Editing a minibinder against a DUF3168 domain-containing protein

The target is a DUF3168 domain-containing protein from Listeriaceae.

Target sequence: MSPTTELLLFIEKELSVLGIPFYFSRPNEAEQMVPLIIVDETFSYDSSIKDRNMSRNTIPIHIFEKVGNRQLVEDSLYEIKRLFQRRSFVFESGTTVNMARVNTSTITDDSTTITLSHGIAEVEFNITERVKQ

Starting binder: SEPPVKRWRLTFNRDGTVTITVEYDDGSVKTITLSAEDAIAYIKRIRENLKGTLYGLILKYYVRQVEREMQ

Computed backbone of the complex, before any changes:
């Protein structure tokens, strides 16, 4: 099982406590009713140390709700921060995740028919893989 | 004739380029690497076809992410 798959399974387990439907890809039309959560992924490389590959990986967790119920977005972002902030673990592959950081923000955008509150929790993982095999 | 996009992935490379991986509903994957400036233009063009949708809002977030990495 890849480190990315292990990470996404972990996120799936933790998010289940929010009681909001969540998806790891574009939901179909029947599923696109707010509130909903979309889990995405973004990778960036910071550096490599001689015997390790180190990367900064960001998992953006998007929450959408009607602007009139933006409290749900704010409360959900707070809970996501609590669930993932300062987490450290080692996968069976030996890949290490250290001290996850969570940055939260909210965007209000009226480009949709109904104005939405768009909450974003950027869960940043510092991932280390040993290069020597 | 392009299948609907299932999800996107951005990778910010050490040389300042951005690699965009697009996964489609049919399971196919396309990967393109662009300068940060060209990545913004590319994402904005695709977003024009998705205005008014939730995924269009996600692409707006991606534009902001690329802009943040350029500073």

All structures and binding outcomes here are computed predictions, and none has been measured in an experiment.

The first candidate is L10Y, in the binder's first strand, where L10 forms a backbone hydrogen bond with the target's F43. If you make this edit, predicted binding goes down. The tyrosine rests against the target's E41, but the backbone bond is gone, as is the salt bridge from binder R9 to E41. The larger ring probably disturbs the pairing between binder and target strands. The starting sequence remains the working design, the one on which edits are made.

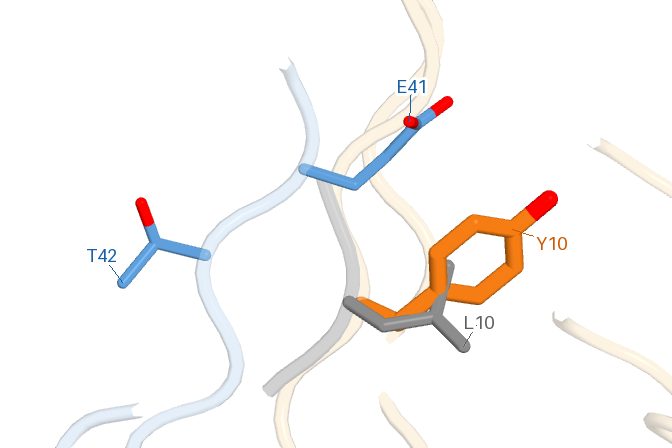
L10Y beside target residues E41 and T42, with the old side chain in gray, the new one in orange and the target's residues in blue. The close-ups each come from a single predicted structure, whose polar contacts are dashed; the text follows the consensus of the predictions, so the two can differ.

R68N changes an arginine in the binder's second helix that forms a salt bridge with the target's E122. Taken alone, this variant is predicted to bind less tightly than the working design. The asparagine makes no lasting contact with the target, likely because it is too short to reach the glutamate and has no charge to attract it.

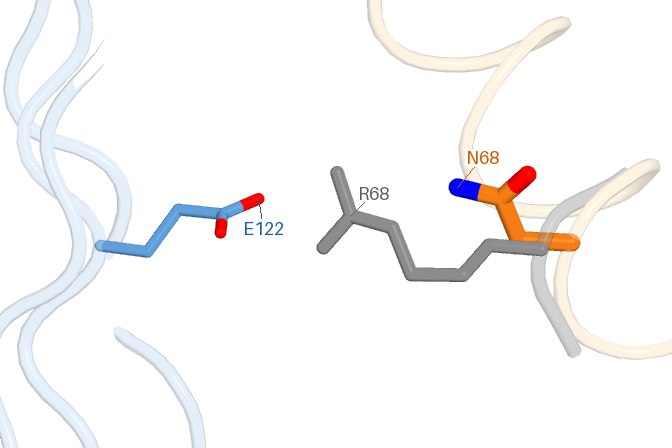
R68N with the target's E122.

K6Y+F12Y+R68G edits both strand and helix. Binder K6 lies against target S25 and pairs its backbone with R26, binder F12 does likewise with target T42 and F43, and R68 supplies the bridge to E122. Modelled binding trails that of the working design by a wide margin. No reliable bound arrangement emerges, so there are no new contacts to read, and the loss cannot be assigned to any one edit.

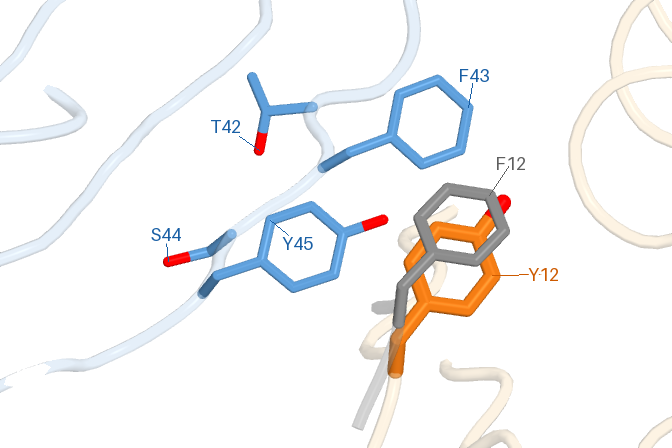
F12Y with target residues T42, F43, S44 and Y45.

I58V+E69H alters the second helix, where I58 sits against the target's I38, H62 and F64, and E69 forms a salt bridge with the target's R56. With these edits, predicted binding goes up. Valine keeps the same neighbors with one less carbon, while histidine trades the salt bridge for contact with target Y45. Binder Q65 also loses its hydrogen bond to target E122. An easier fit at position 58 or the new ring contact could explain the gain. Both edits enter the working design.

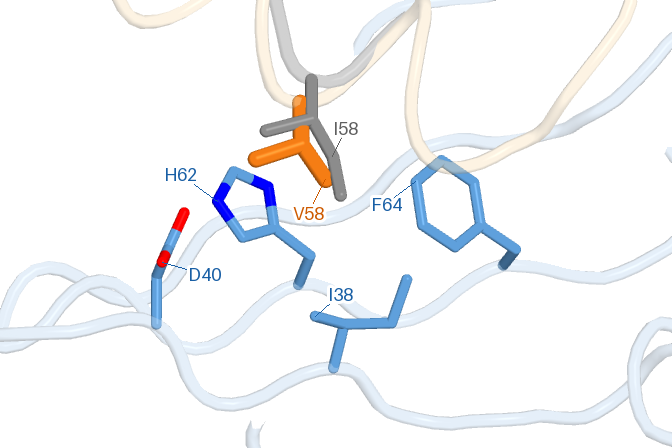
I58V among target residues I38, D40, H62 and F64.

W8M replaces a first-strand tryptophan that only grazes the target's D40 and E41. This variant is expected to bind more tightly than the working design. Methionine itself hardly reaches D40, but its neighbors shift: binder K6 settles against target R26, and binder R7 bonds to the target's F24 backbone and forms a salt bridge with D40. Binder F12 gives up some contacts. The benefit seems indirect, perhaps because a flexible, nonpolar side chain lets the strand sit differently. W8M is carried forward.

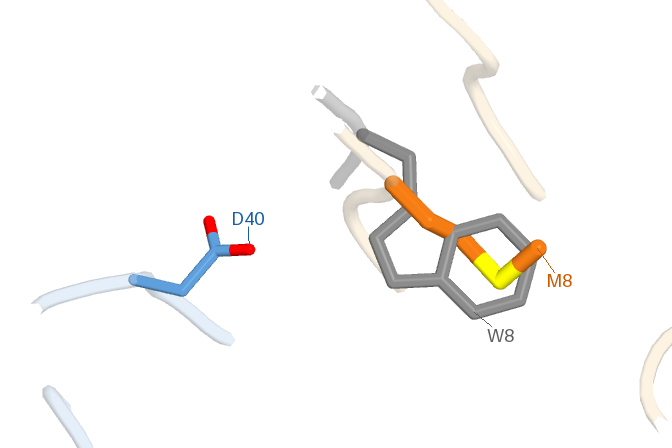
W8M near the target's D40.

M8H puts histidine at that same position, where methionine just brushes target D40. Computed binding falls far behind that of the working design. Histidine makes only glancing contact with the target's D40 and E41, while binder K6 loses contacts with target R26 and N28. A polar ring may support the strand poorly, though the direct contacts do not explain so large a drop.

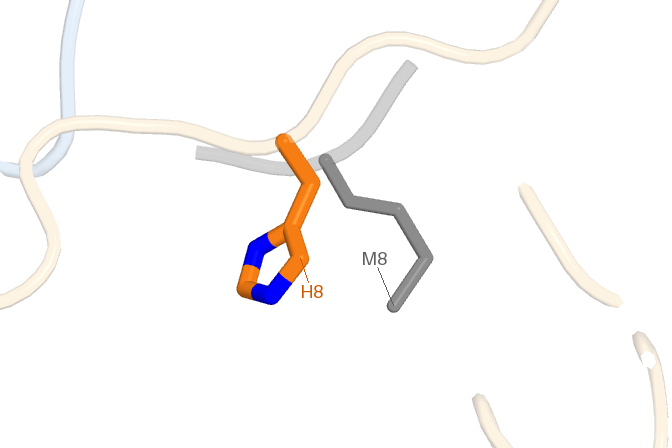
M8H, with no target residue close enough to be drawn.

V5F sits in the loop before the first strand, where V5 hydrogen-bonds through its backbone to the target's R26. Make this edit and predicted binding drops. Phenylalanine keeps the bond and adds packing against R26, but binder K6 loses its own packing there, along with hydrogen bonds to target R26 and N28. The ring may be displacing a more useful neighbor.

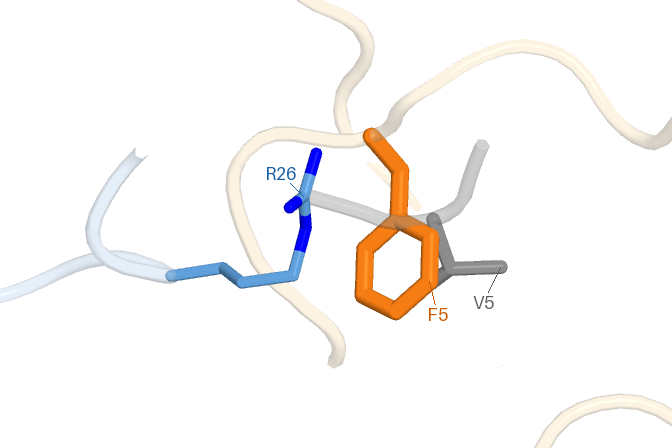
V5F beside the target's R26.

D25S changes a binder loop aspartate that forms a salt bridge with the same target R26. On its own, the variant is predicted to hold the target less tightly than the working design. Serine finds no stable partner, and binder K6 and R7 lose contacts with that target loop. The negative charge plausibly helps hold R26 where other binder residues can meet it.

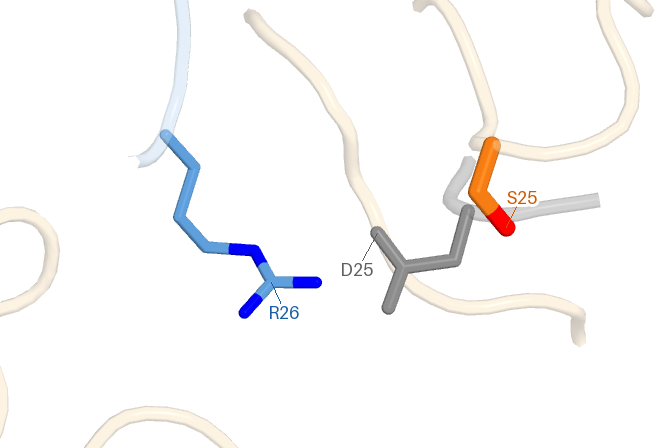
D25S with the target's R26.

In R9K+Y55M, the original strand arginine packs and forms a salt bridge with target E41, while the second-helix tyrosine touches target R26 and I38 and hydrogen-bonds to D40. Modelled binding lags behind that of the working design. Lysine still touches E41 but exchanges the bridge for hydrogen bonds to the target's T42 backbone and S44. Methionine keeps only the R26 contact. A looser hold on the acidic D40 and E41 may be the cost, and either edit could be responsible.

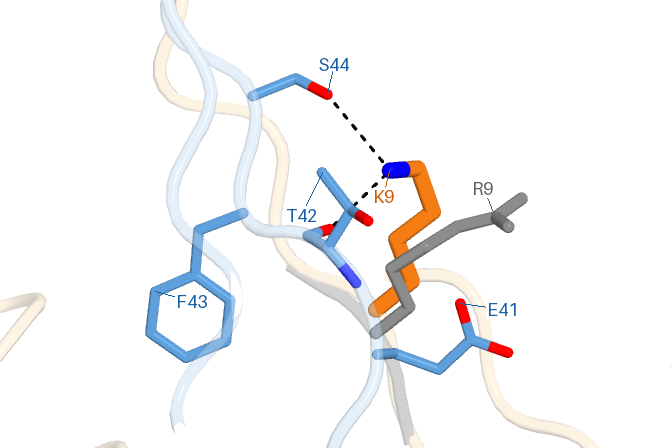
R9K with target residues E41, T42, F43 and S44.

Y62K replaces a second-helix tyrosine that leans on the target's D40 and hydrogen-bonds to it. If you make this edit, predicted binding stays about where it was. Lysine forms a salt bridge with D40 and binder F12 gains contacts with target F43 and S44, but binder K6 loses some with target R26 and N28. The gains and losses appear to cancel, and the working design keeps Y62.

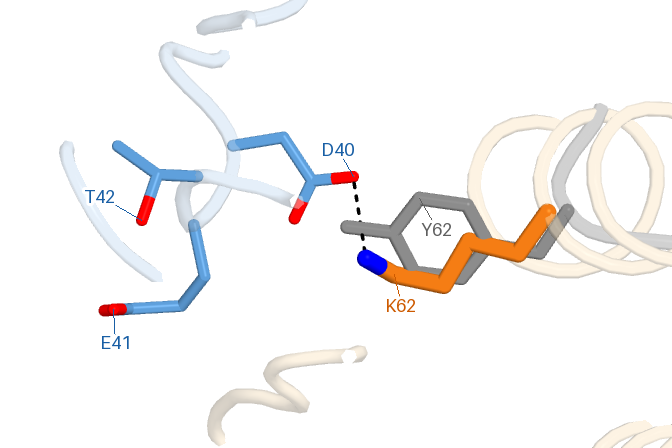
Y62K beside target residues D40, E41 and T42.

R9Y+F12H changes the first strand at R9, the salt-bridge partner of target E41, and at F12, which touches target T42 and pairs its backbone with F43 and Y45. This variant is expected to bind more weakly than the working design. Tyrosine touches E41 without the bridge, and histidine lies against F43 with its backbone bonded to target S44. Lost charge pairing and a shifted strand are both plausible causes.

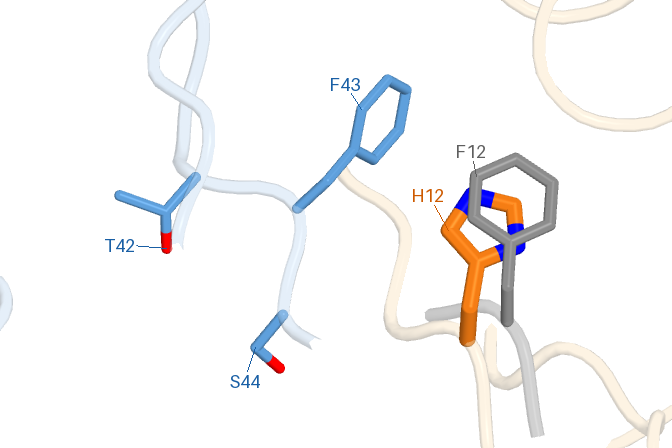
F12H with target residues T42, F43 and S44.

L57H edits a second-helix leucine that rests on the target's F64 and D109. Predicted binding falls short of the working design's. Histidine keeps both neighbors, reaches target T112 and hydrogen-bonds to D109, while binder R14 loses contact with target Y45. Extra contacts need not help: leucine's nonpolar surface probably suits F64 better, and a polar ring pays a price for leaving water.

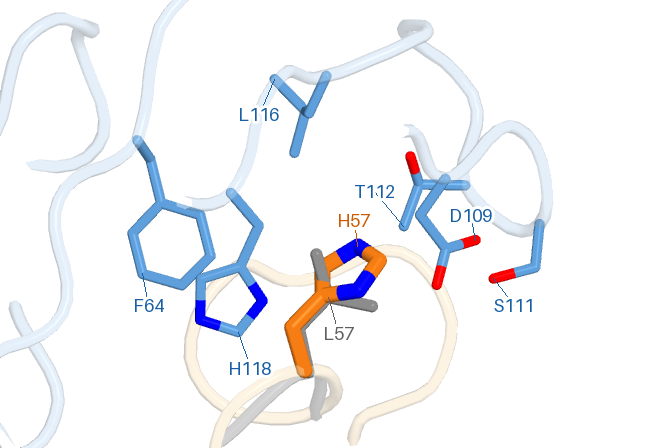
L57H among target residues including F64, D109 and T112.

V58L enlarges the helix valine that nestles against the target's I38, H62 and F64. With this edit, computed binding goes down. Leucine touches I38 and H62 but loses F64, and the binder's R7 and L10 lose bonds to the target. The longer side chain may fit awkwardly enough to shift the binder as a whole.

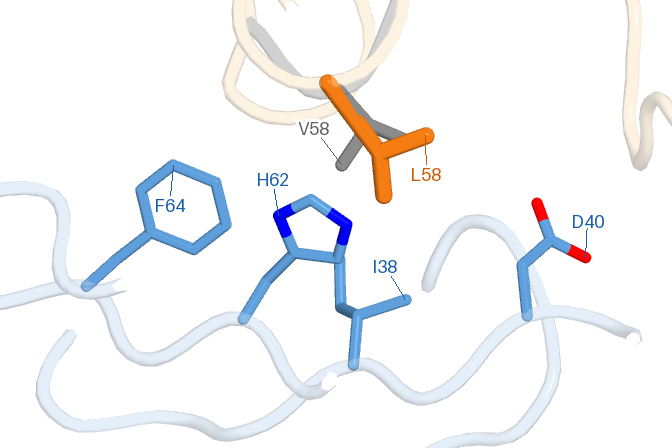
V58L with target residues I38, D40, H62 and F64.

V58I restores the starting residue at this spot, again facing target I38, H62 and F64. Taken alone, it is predicted to bind less tightly than the working design. Isoleucine keeps those neighbors, yet binder R7 and L10 lose the same bonds as with leucine. Position 58 is now isolated from E69H, and valine beats both larger side chains, which suggests that space here is limited.

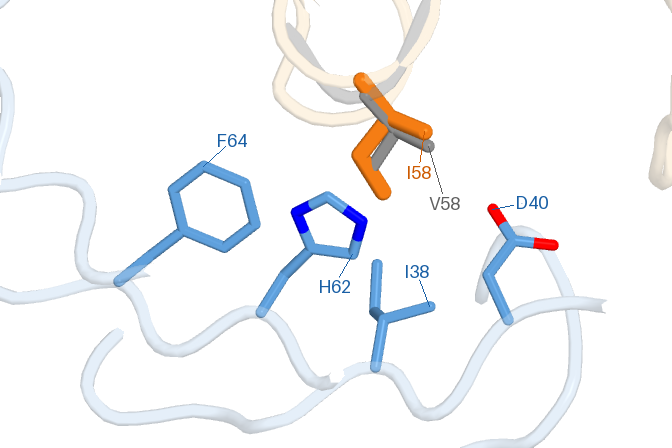
V58I with target residues I38, D40, H62 and F64.

L50Y+Y62K+Q65K spans both helices. L50, in the first, touches target R26. In the second, Y62 hydrogen-bonds to target D40, and Q65 scarcely reaches target E122. Modelled binding surpasses that of the working design. Y50 stays against R26, while K62 and K65 form salt bridges with D40 and E122 respectively, and both lie against target F43. Lysine likely suits this surface because its carbon chain can cover the ring while its charged tip meets an acid. All three edits join the working design, their separate shares unresolved.

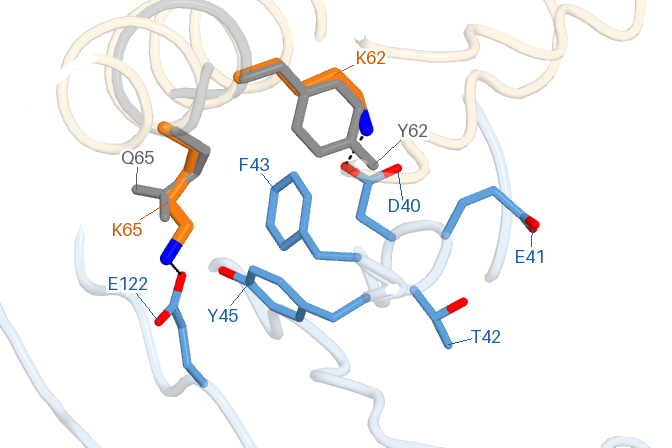
Y62K and Q65K with target residues including D40, F43 and E122.

K62Y reverses one of those edits, removing the lysine that pairs with target D40 and touches F43. If you make it, predicted binding declines. Tyrosine still touches F43 but offers D40 a hydrogen bond in place of the salt bridge. Lysine and tyrosine were about level earlier, so the value of the charge seems to depend on having Y50, K65 or both in the binder.

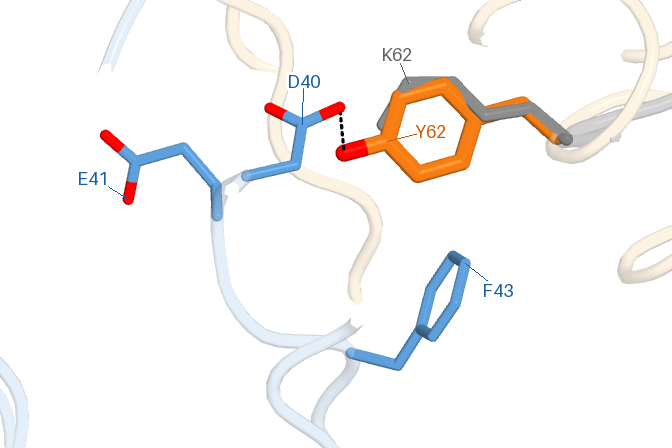
K62Y beside target residues D40, E41 and F43.

Y55F removes the hydroxyl from a second-helix tyrosine that lies against the target's R26. This variant is expected to bind less tightly than the working design. Phenylalanine keeps the R26 contact, though binder V58 no longer touches target D40. The hydroxyl may suit these polar surroundings, but the contacts give no clear explanation.

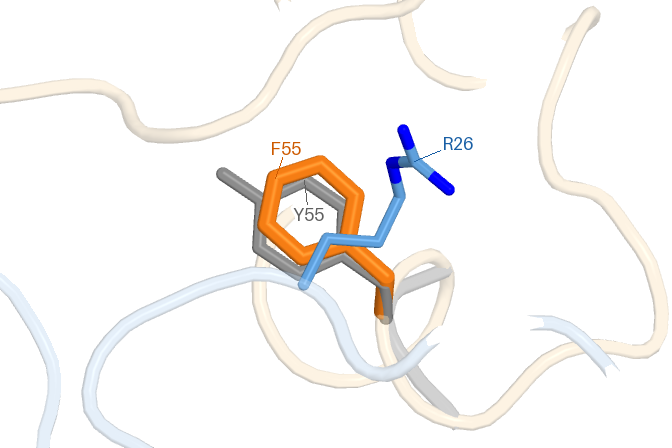
Y55F beside the target's R26.

K62L puts leucine in place of the helix lysine that meets target D40 and F43. Computed binding trails that of the working design. Leucine only skims D40 and loses F43, and binder T11 comes away from target S44. Together with K62Y, this suggests that the position benefits from both reach and positive charge in this design.

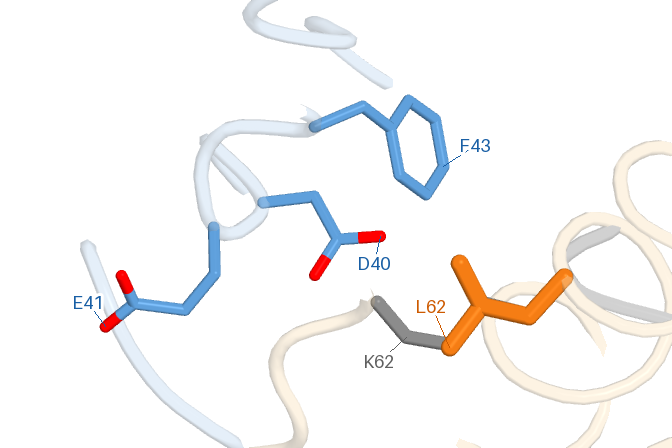
K62L with target residues D40, E41 and F43.

R14T+D25P+K65I changes loop residue R14, which touches target D46 and S47, loop residue D25, which pairs with target R26, and helix residue K65, which meets target F43 and E122. With these edits, predicted binding goes down. Threonine hardly reaches D46, proline has no lasting target contact, and isoleucine keeps only F43. Binder R68 picks up a bridge to E122, apparently too little to offset the losses, which cannot be pinned on one edit.

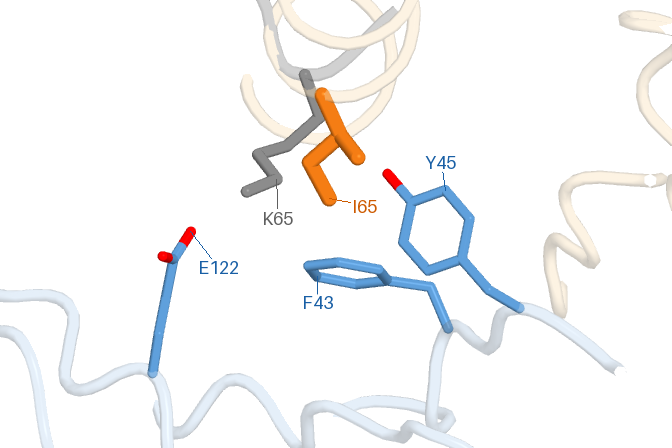
K65I with target residues F43, Y45 and E122.

The best design overall carries W8M+L50Y+I58V+Y62K+Q65K+E69H. It is predicted to bind far better than the start, and its interface is modelled with confidence.

Final binder: SEPPVKRMRLTFNRDGTVTITVEYDDGSVKTITLSAEDAIAYIKRIRENYKGTLYGLVLKYKVRKVERHMQ

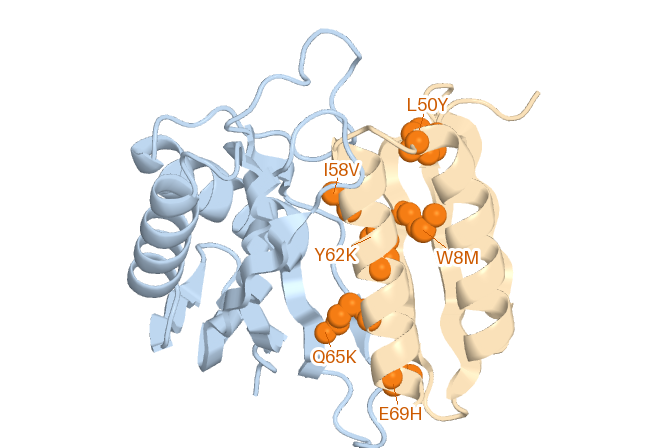
The whole final complex, with the target in pale blue, the binder in pale orange and the side chains that differ from the start as orange spheres.

Against this target, the predictions favor a binder that pairs a strand with the target's backbone and lays a helix across its sheet. Binder L10 and F12 pair along target S44 to D46, and both touch F43. On the helix, L54, L57 and V58 cover the largely nonpolar patch around target L36, I38 and F64, with valine the preferred size at 58. Binder Y61, never edited, lies against target F43, H62 and I120.

Around that core, the predictions favor complementary charges: binder R7 and R9 for target E41, K60 for D109, K62 for D40 and K65 for E122. The target's R26 is met by an acidic binder D25 and by tyrosines at 50 and 55. Position 8 does best with methionine, although it makes almost no contact with the target.

The changes to avoid, by these predictions, are bulky rings at binder positions 5 and 10, histidine at 8 or 57, larger side chains at 58, removal of the Y55 hydroxyl, and neutral replacements for residues that form salt bridges with the target.